Side-chain changes in a minibinder against a Chryseobacterium protein

The site posed a problem of mixed chemistry: a binder had to satisfy exposed strand backbone and cover nonpolar side chains while accommodating lysines, an arginine and glutamates. The target was an organic solvent tolerance-like N-terminal domain-containing protein from Chryseobacterium.

Target sequence: MKKFLQITAVAVLLCTSQTAFSQEKNPASKKNIFNISGKSSSRNLNEKTIVYHDEVSFTSENITFDHADKVVMYENLGTLKIYNCKNLKIINVKTLEKPAKKENDYITYNYKENTLVL

Starting 63-residue minibinder: NEEIEKVKRKVKKLAKKRPDIEAELYDKPNPGGALALLRRKGKDTFIDSLEQLEEYIDKVLNQ

In silico complex, binder last:
Amino acid sequence: MKKFLQITAVAVLLCTSQTAFSQEKNPASKKNIFNISGKSSSRNLNEKTIVYHDEVSFTSENITFDHADKVVMYENLGTLKIYNCKNLKIINVKTLEKPAKKENDYITYNYKENTLVL
Amino acid sequence: NEEIEKVKRKVKKLAKKRPDIEAELYDKPNPGGALALLRRKGKDTFIDSLEQLEEYIDKVLNQ
């Protein structure tokens, strides 16, 4: 048992003596909760994705939107691909990118890094 | 570590008292940052802090 954790423990040790950062002295302005809802959803455990369909809304302290046609969540990356949302409100994002040309038919939000690409 | 075990016990209690709420703790630190997914009536709530997960569970159980 302990020997198998050796590999994992080394990786954890590299970021964990971090304990100081994990305690987040001042997360007061950051909320660690967000909600997503749609008329239906499906989850692919192999791809680690959740797809929300029809009238999709998203609520958080950083951004909100509603009435998206579809949202694809990539659980491993912490990203959302957001298709045709309405009422997008940008409240507090770390990075906002607005490409001069819209090359994709979706907006990307990374909820781990708090990064929004329009 | 004891904080995590305390919250795990509360998740089990939540599952027994509120079977309409599906609660999942990600086994290892989710690379995407979320700690828990709670599903209820087509609404998914993602929580990435033990403190907020405990508050959420306590609030729901005290209704």

All structures and binding effects described here, however plausible, were computed and not measured. Initially, the binder's third strand and the following loop paired with the backbone of target Asn32, Phe34 and Ile36. Each step made one change to the best design so far.

1. D48H replaced a binder loop aspartate that lay against target Asn32 and shared a backbone hydrogen bond with it. With this change, predicted affinity fell. His48 rested on target Phe34 instead and the binder shifted, suggesting that the ring was a poor substitute for the carboxylate.

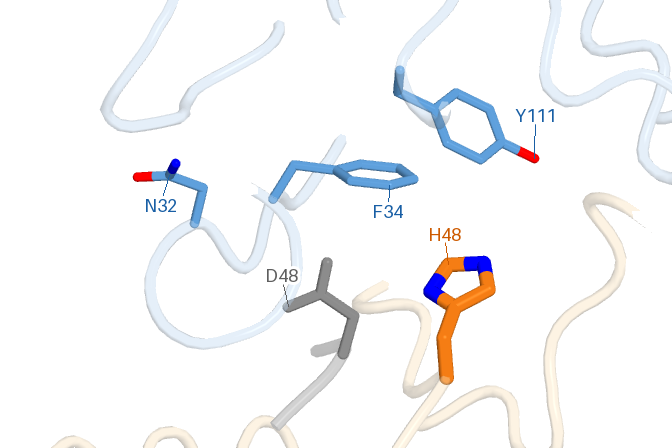
D48H, with the old side chain in gray, the new one in orange, and target Asn32, Phe34 and Tyr111 in blue. The close-ups each come from a single predicted structure, whose polar contacts are dashed; some don't hold up in repeat predictions, and the text doesn't count them.

2. D48E lengthened the same aspartate beside target Asn32 by one methylene. Expected affinity increased, and the change was carried forward. Glu48 preserved the Asn32 contacts, and binder Thr45 now touched target Ile33. The longer side chain may have placed its negative charge better in this lysine-rich site.

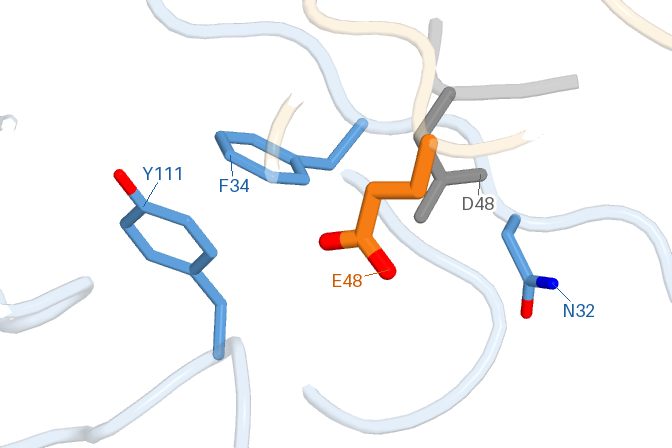
D48E beside target Asn32, Phe34 and Tyr111.

3. K59E reversed a charge on the binder's second helix, at a position with no persistent target contact. The variant was predicted to bind far less tightly than the best design so far. Glu59 also lacked a partner, and binder Pro31 lost its backbone hydrogen bond to target Lys112, but the contacts did not clearly explain so large an effect.

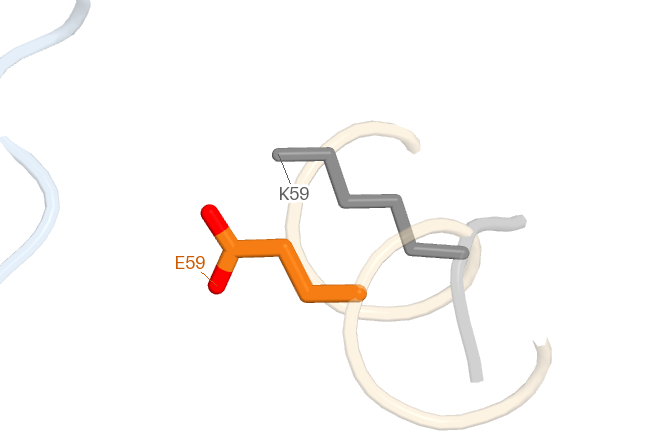
K59E, with the earlier binder superposed on the new pose and no target residue close enough to show.

4. P29V replaced a binder loop proline that made no lasting target contact. The change was computed to be roughly neutral and was not kept. Val29 found no partner either, but the binder shifted: its Tyr26 bonded to target Arg43, and its Gly32 and Glu48 to target Lys112. Hydrogen bonds lost elsewhere may have offset these gains.

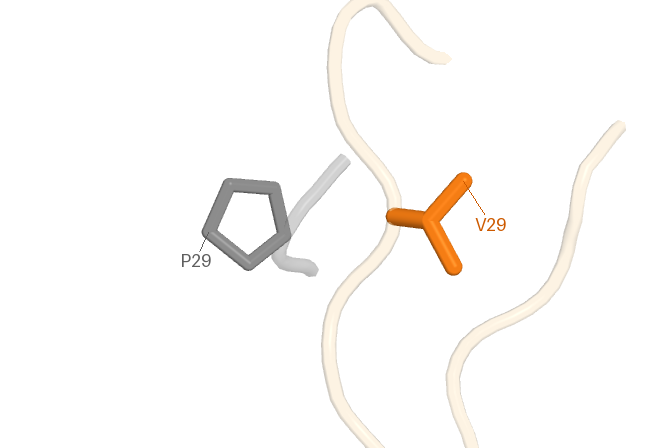
P29V, with the earlier binder overlaid on the new pose and no target residue nearby.

5. I4Q put a polar amide in place of a first-helix isoleucine that did not engage the target. In prediction, the variant performed like the best design so far and was set aside. Gln4 remained unengaged, while the binder shifted to gain the same contacts as in step 4, again apparently trading one set of bonds for another.

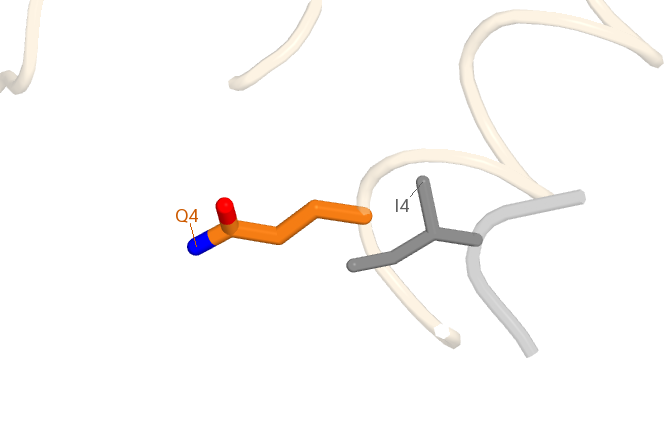
I4Q, with the earlier binder fitted to the new pose and no target residue in range.

6. L35K introduced a charge at a second-strand leucine without a stable target contact. Afterward, the modelled binder held the target more loosely. Lys35 gained no partner, and binder Thr45 left target Ile33. The leucine may have supported the binder's own fold.

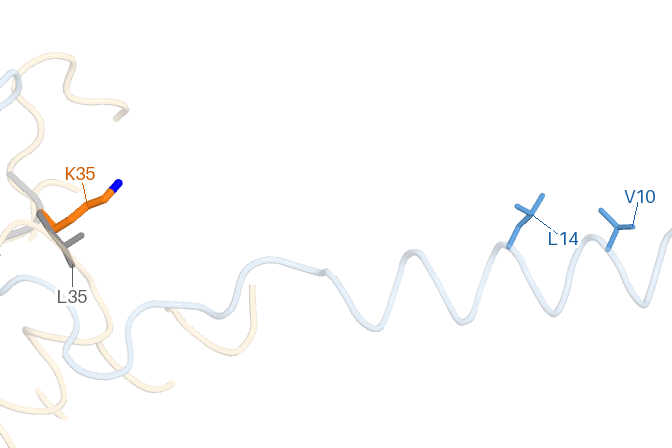
L35K with target Val10 and Leu14.

7. E48K reversed the charge of the binder glutamate adjoining target Asn32. With lysine there, predicted affinity fell sharply. No reliable binding arrangement emerged. Loss of the carboxylate was a likely cause, perhaps compounded by repulsion from target lysines.

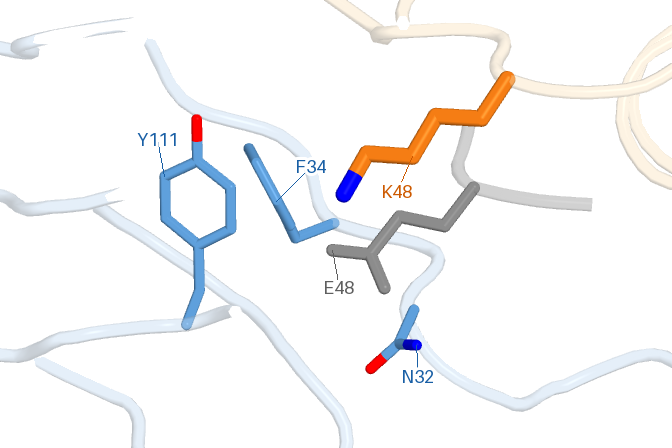
E48K near target Asn32, Phe34 and Tyr111.

8. E24P replaced the first-strand glutamate that formed a salt bridge with target Arg43. Expected affinity decreased greatly, and the binder could not be placed with confidence. Proline removed both the charge and a backbone hydrogen-bond donor, so either the lost ion pair or a distorted strand could have been responsible.

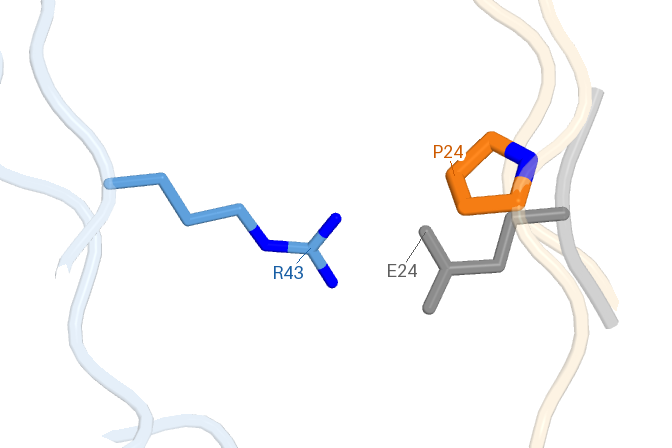
E24P superposed on the earlier pose, with target Arg43.

9. E48I substituted a branched hydrocarbon for the glutamate against target Asn32. This variant was predicted to bind much less tightly. Its position on the target was uncertain, consistent with a need for an acidic side chain here.

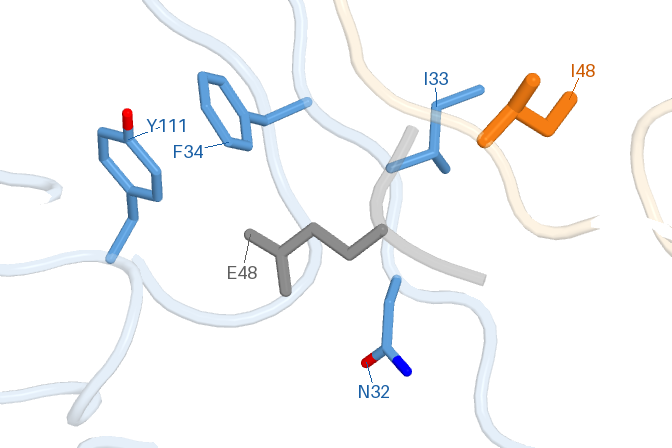
E48I overlaid on the earlier pose, with target Asn32, Ile33, Phe34 and Tyr111.

10. A34G removed the methyl group of a binder loop alanine that only grazed target Tyr111. The computed result was a large loss for binding. Gly34 made no lasting contact, the binder shifted, and its Pro31 lost the bond to target Lys112. Glycine may have made the loop too flexible.

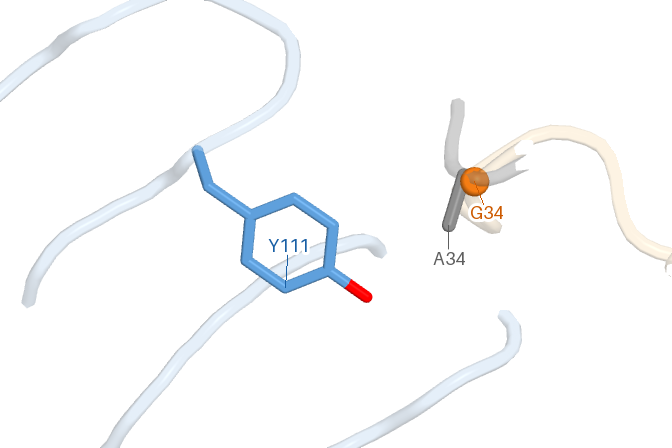
A34G with target Tyr111.

11. Y26L replaced the binder loop tyrosine that lay against target Glu75 and hydrogen-bonded to it. The variant was predicted to underperform the best design so far by a wide margin. No dependable complex was obtained, possibly because leucine offered neither a hydroxyl nor a flat ring.

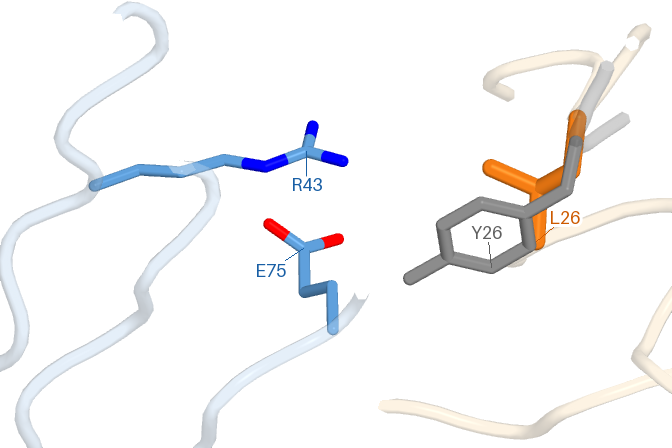
Y26L placed on the earlier pose, with target Arg43 and Glu75.

12. Y26V exchanged that tyrosine, the partner of target Glu75, for a small branched residue. The modelled hold on the target became far looser, and the binding geometry was again unresolved. Together with step 11, this suggested that aliphatic bulk could not replace the phenol.

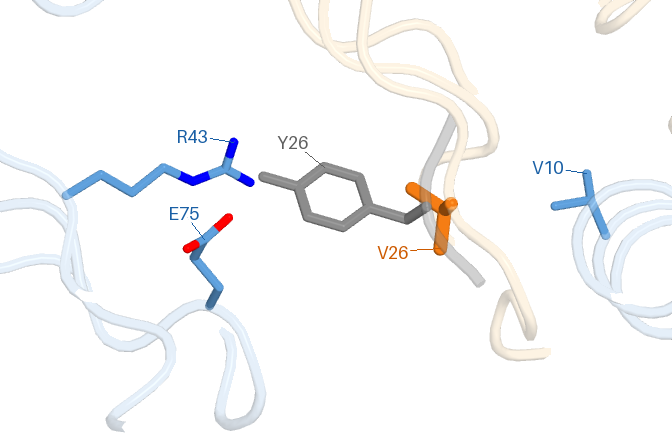
Y26V placed on the earlier pose, with target Val10, Arg43 and Glu75.

13. E55P replaced a second-helix glutamate that formed a salt bridge with target Lys31. With proline there, predicted affinity fell steeply. The complex was poorly defined; proline probably disrupted the helix as well as removing the ion pair.

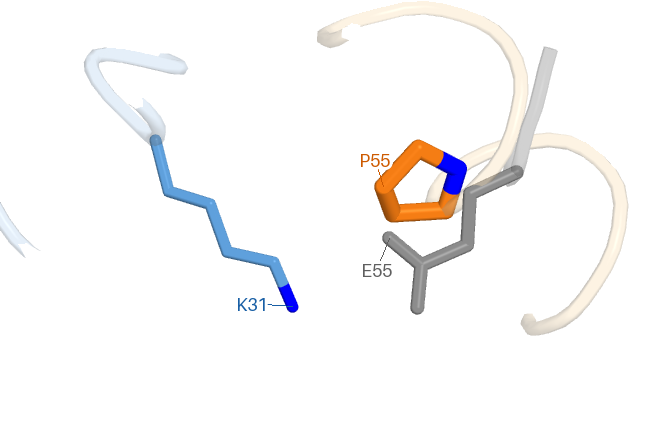
E55P with target Lys31.

14. E48L put a similarly sized nonpolar residue in place of the glutamate beside target Asn32. Expected affinity decreased greatly, and no trustworthy placement was found. Leucine, unlike isoleucine, does not branch next to the backbone, so the missing carboxylate was the likelier shared cause.

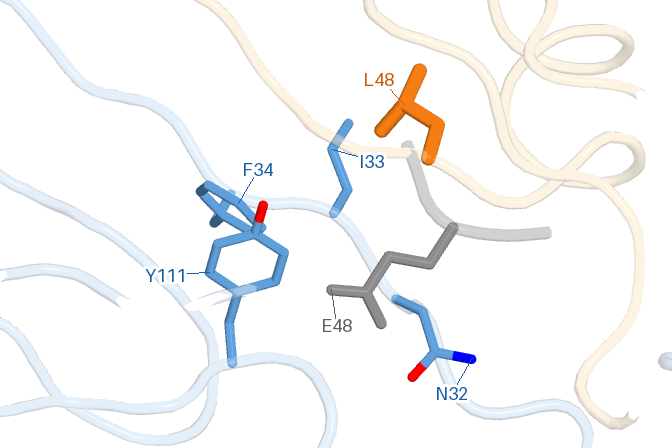
E48L superposed on the earlier pose, with target Asn32, Ile33, Phe34 and Tyr111.

15. R39S shortened a second-strand arginine that hydrogen-bonded to target Ser41 while lying near the similarly charged target Arg43. The variant was predicted to bind far less tightly. Ser39 had no stable partner, and binder Tyr26 no longer rested against target Glu75. The arginine's reach apparently outweighed any repulsion.

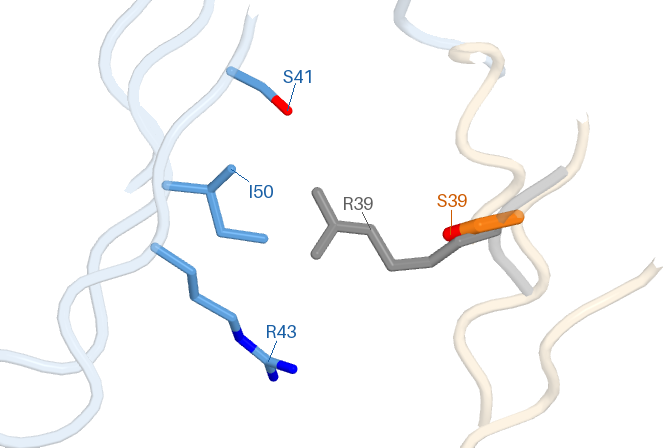
R39S with target Ser41, Arg43 and Ile50.

16. K8Q neutralized a first-helix lysine that had no persistent target contact. The modelled binder then held the target more tightly, and the change was carried forward. Gln8 made no steady contact either, but the binder shifted. Its Tyr26 bonded to target Arg43, its Gly32 took over from Pro31 in bonding to target Lys112, and its Glu48 formed a salt bridge with that lysine. The same contacts had appeared without benefit in steps 4 and 5, so they alone did not explain the gain.

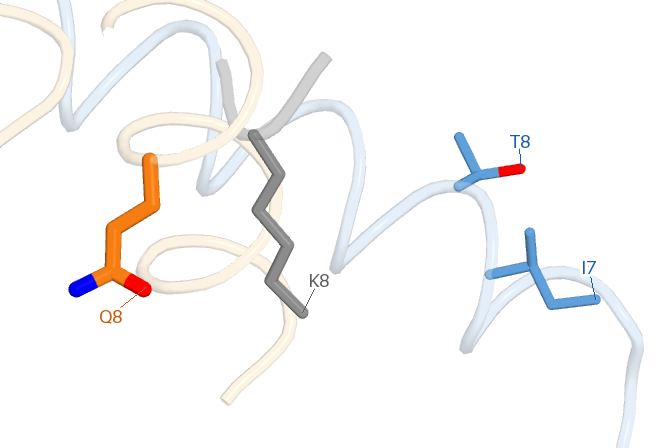
K8Q with target Ile7 and Thr8.

17. P31Y placed an aromatic ring at a binder loop proline that now lacked a lasting target contact. Predicted affinity fell sharply. Tyr31 only brushed target Lys48, Glu75 and Asn76, and the binder shifted, gaining third-strand contacts but losing the new bonds to target Arg43 and Lys112. Proline had probably helped to shape the loop.

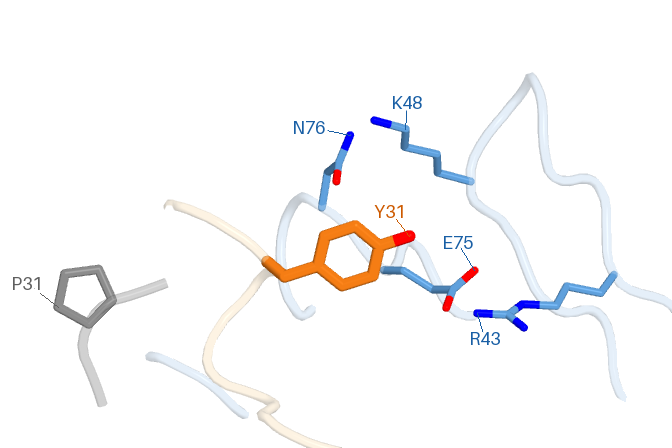
P31Y, with the earlier binder overlaid on the new pose, near target Arg43, Lys48, Glu75 and Asn76.

The best design overall was K8Q+D48E, which was predicted to bind far better than the starting design, through a confidently modelled interface.

Final sequence: NEEIEKVQRKVKKLAKKRPDIEAELYDKPNPGGALALLRRKGKDTFIESLEQLEEYIDKVLNQ

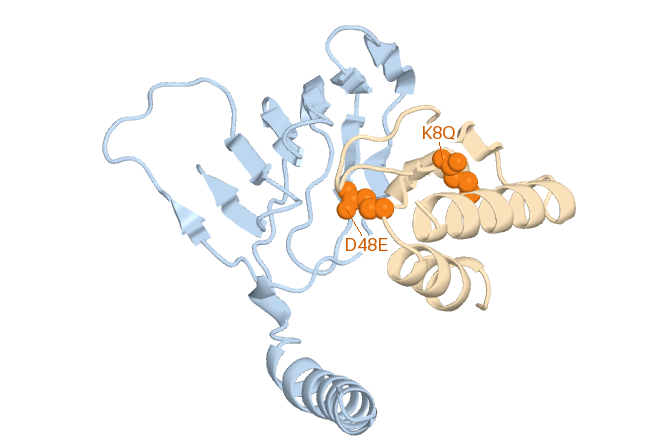
The final complex, with the target in pale blue, the binder in pale orange, and the K8Q+D48E side chains as orange spheres.

For this target, the predictions favored an acid at binder position 48, preferably glutamate, which finally paired with target Lys112. They also favored retaining binder Glu24 opposite target Arg43, Tyr26 between target Arg43 and Glu75, and the long side chain of Arg39. Binder Lys59 was preferred to glutamate, consistent with its eventual salt bridge to target Glu61. Away from the interface, glutamine was preferred to lysine at binder position 8.

Several untested binder positions also carried the modelled interface. Asp44 hydrogen-bonded to target Ile36 and Tyr52, aromatic Phe46 covered target Phe34, Ile50 and Met73, and Gln52 and Tyr56 lay against target Ile33. Within the binder, the predictions argued against histidine, lysine or aliphatic residues at 48, aliphatic residues at 26, proline at 24 or 55, and lysine at 35. They also favored keeping Pro31 and Ala34, which may have shaped the binding loop despite little direct contact.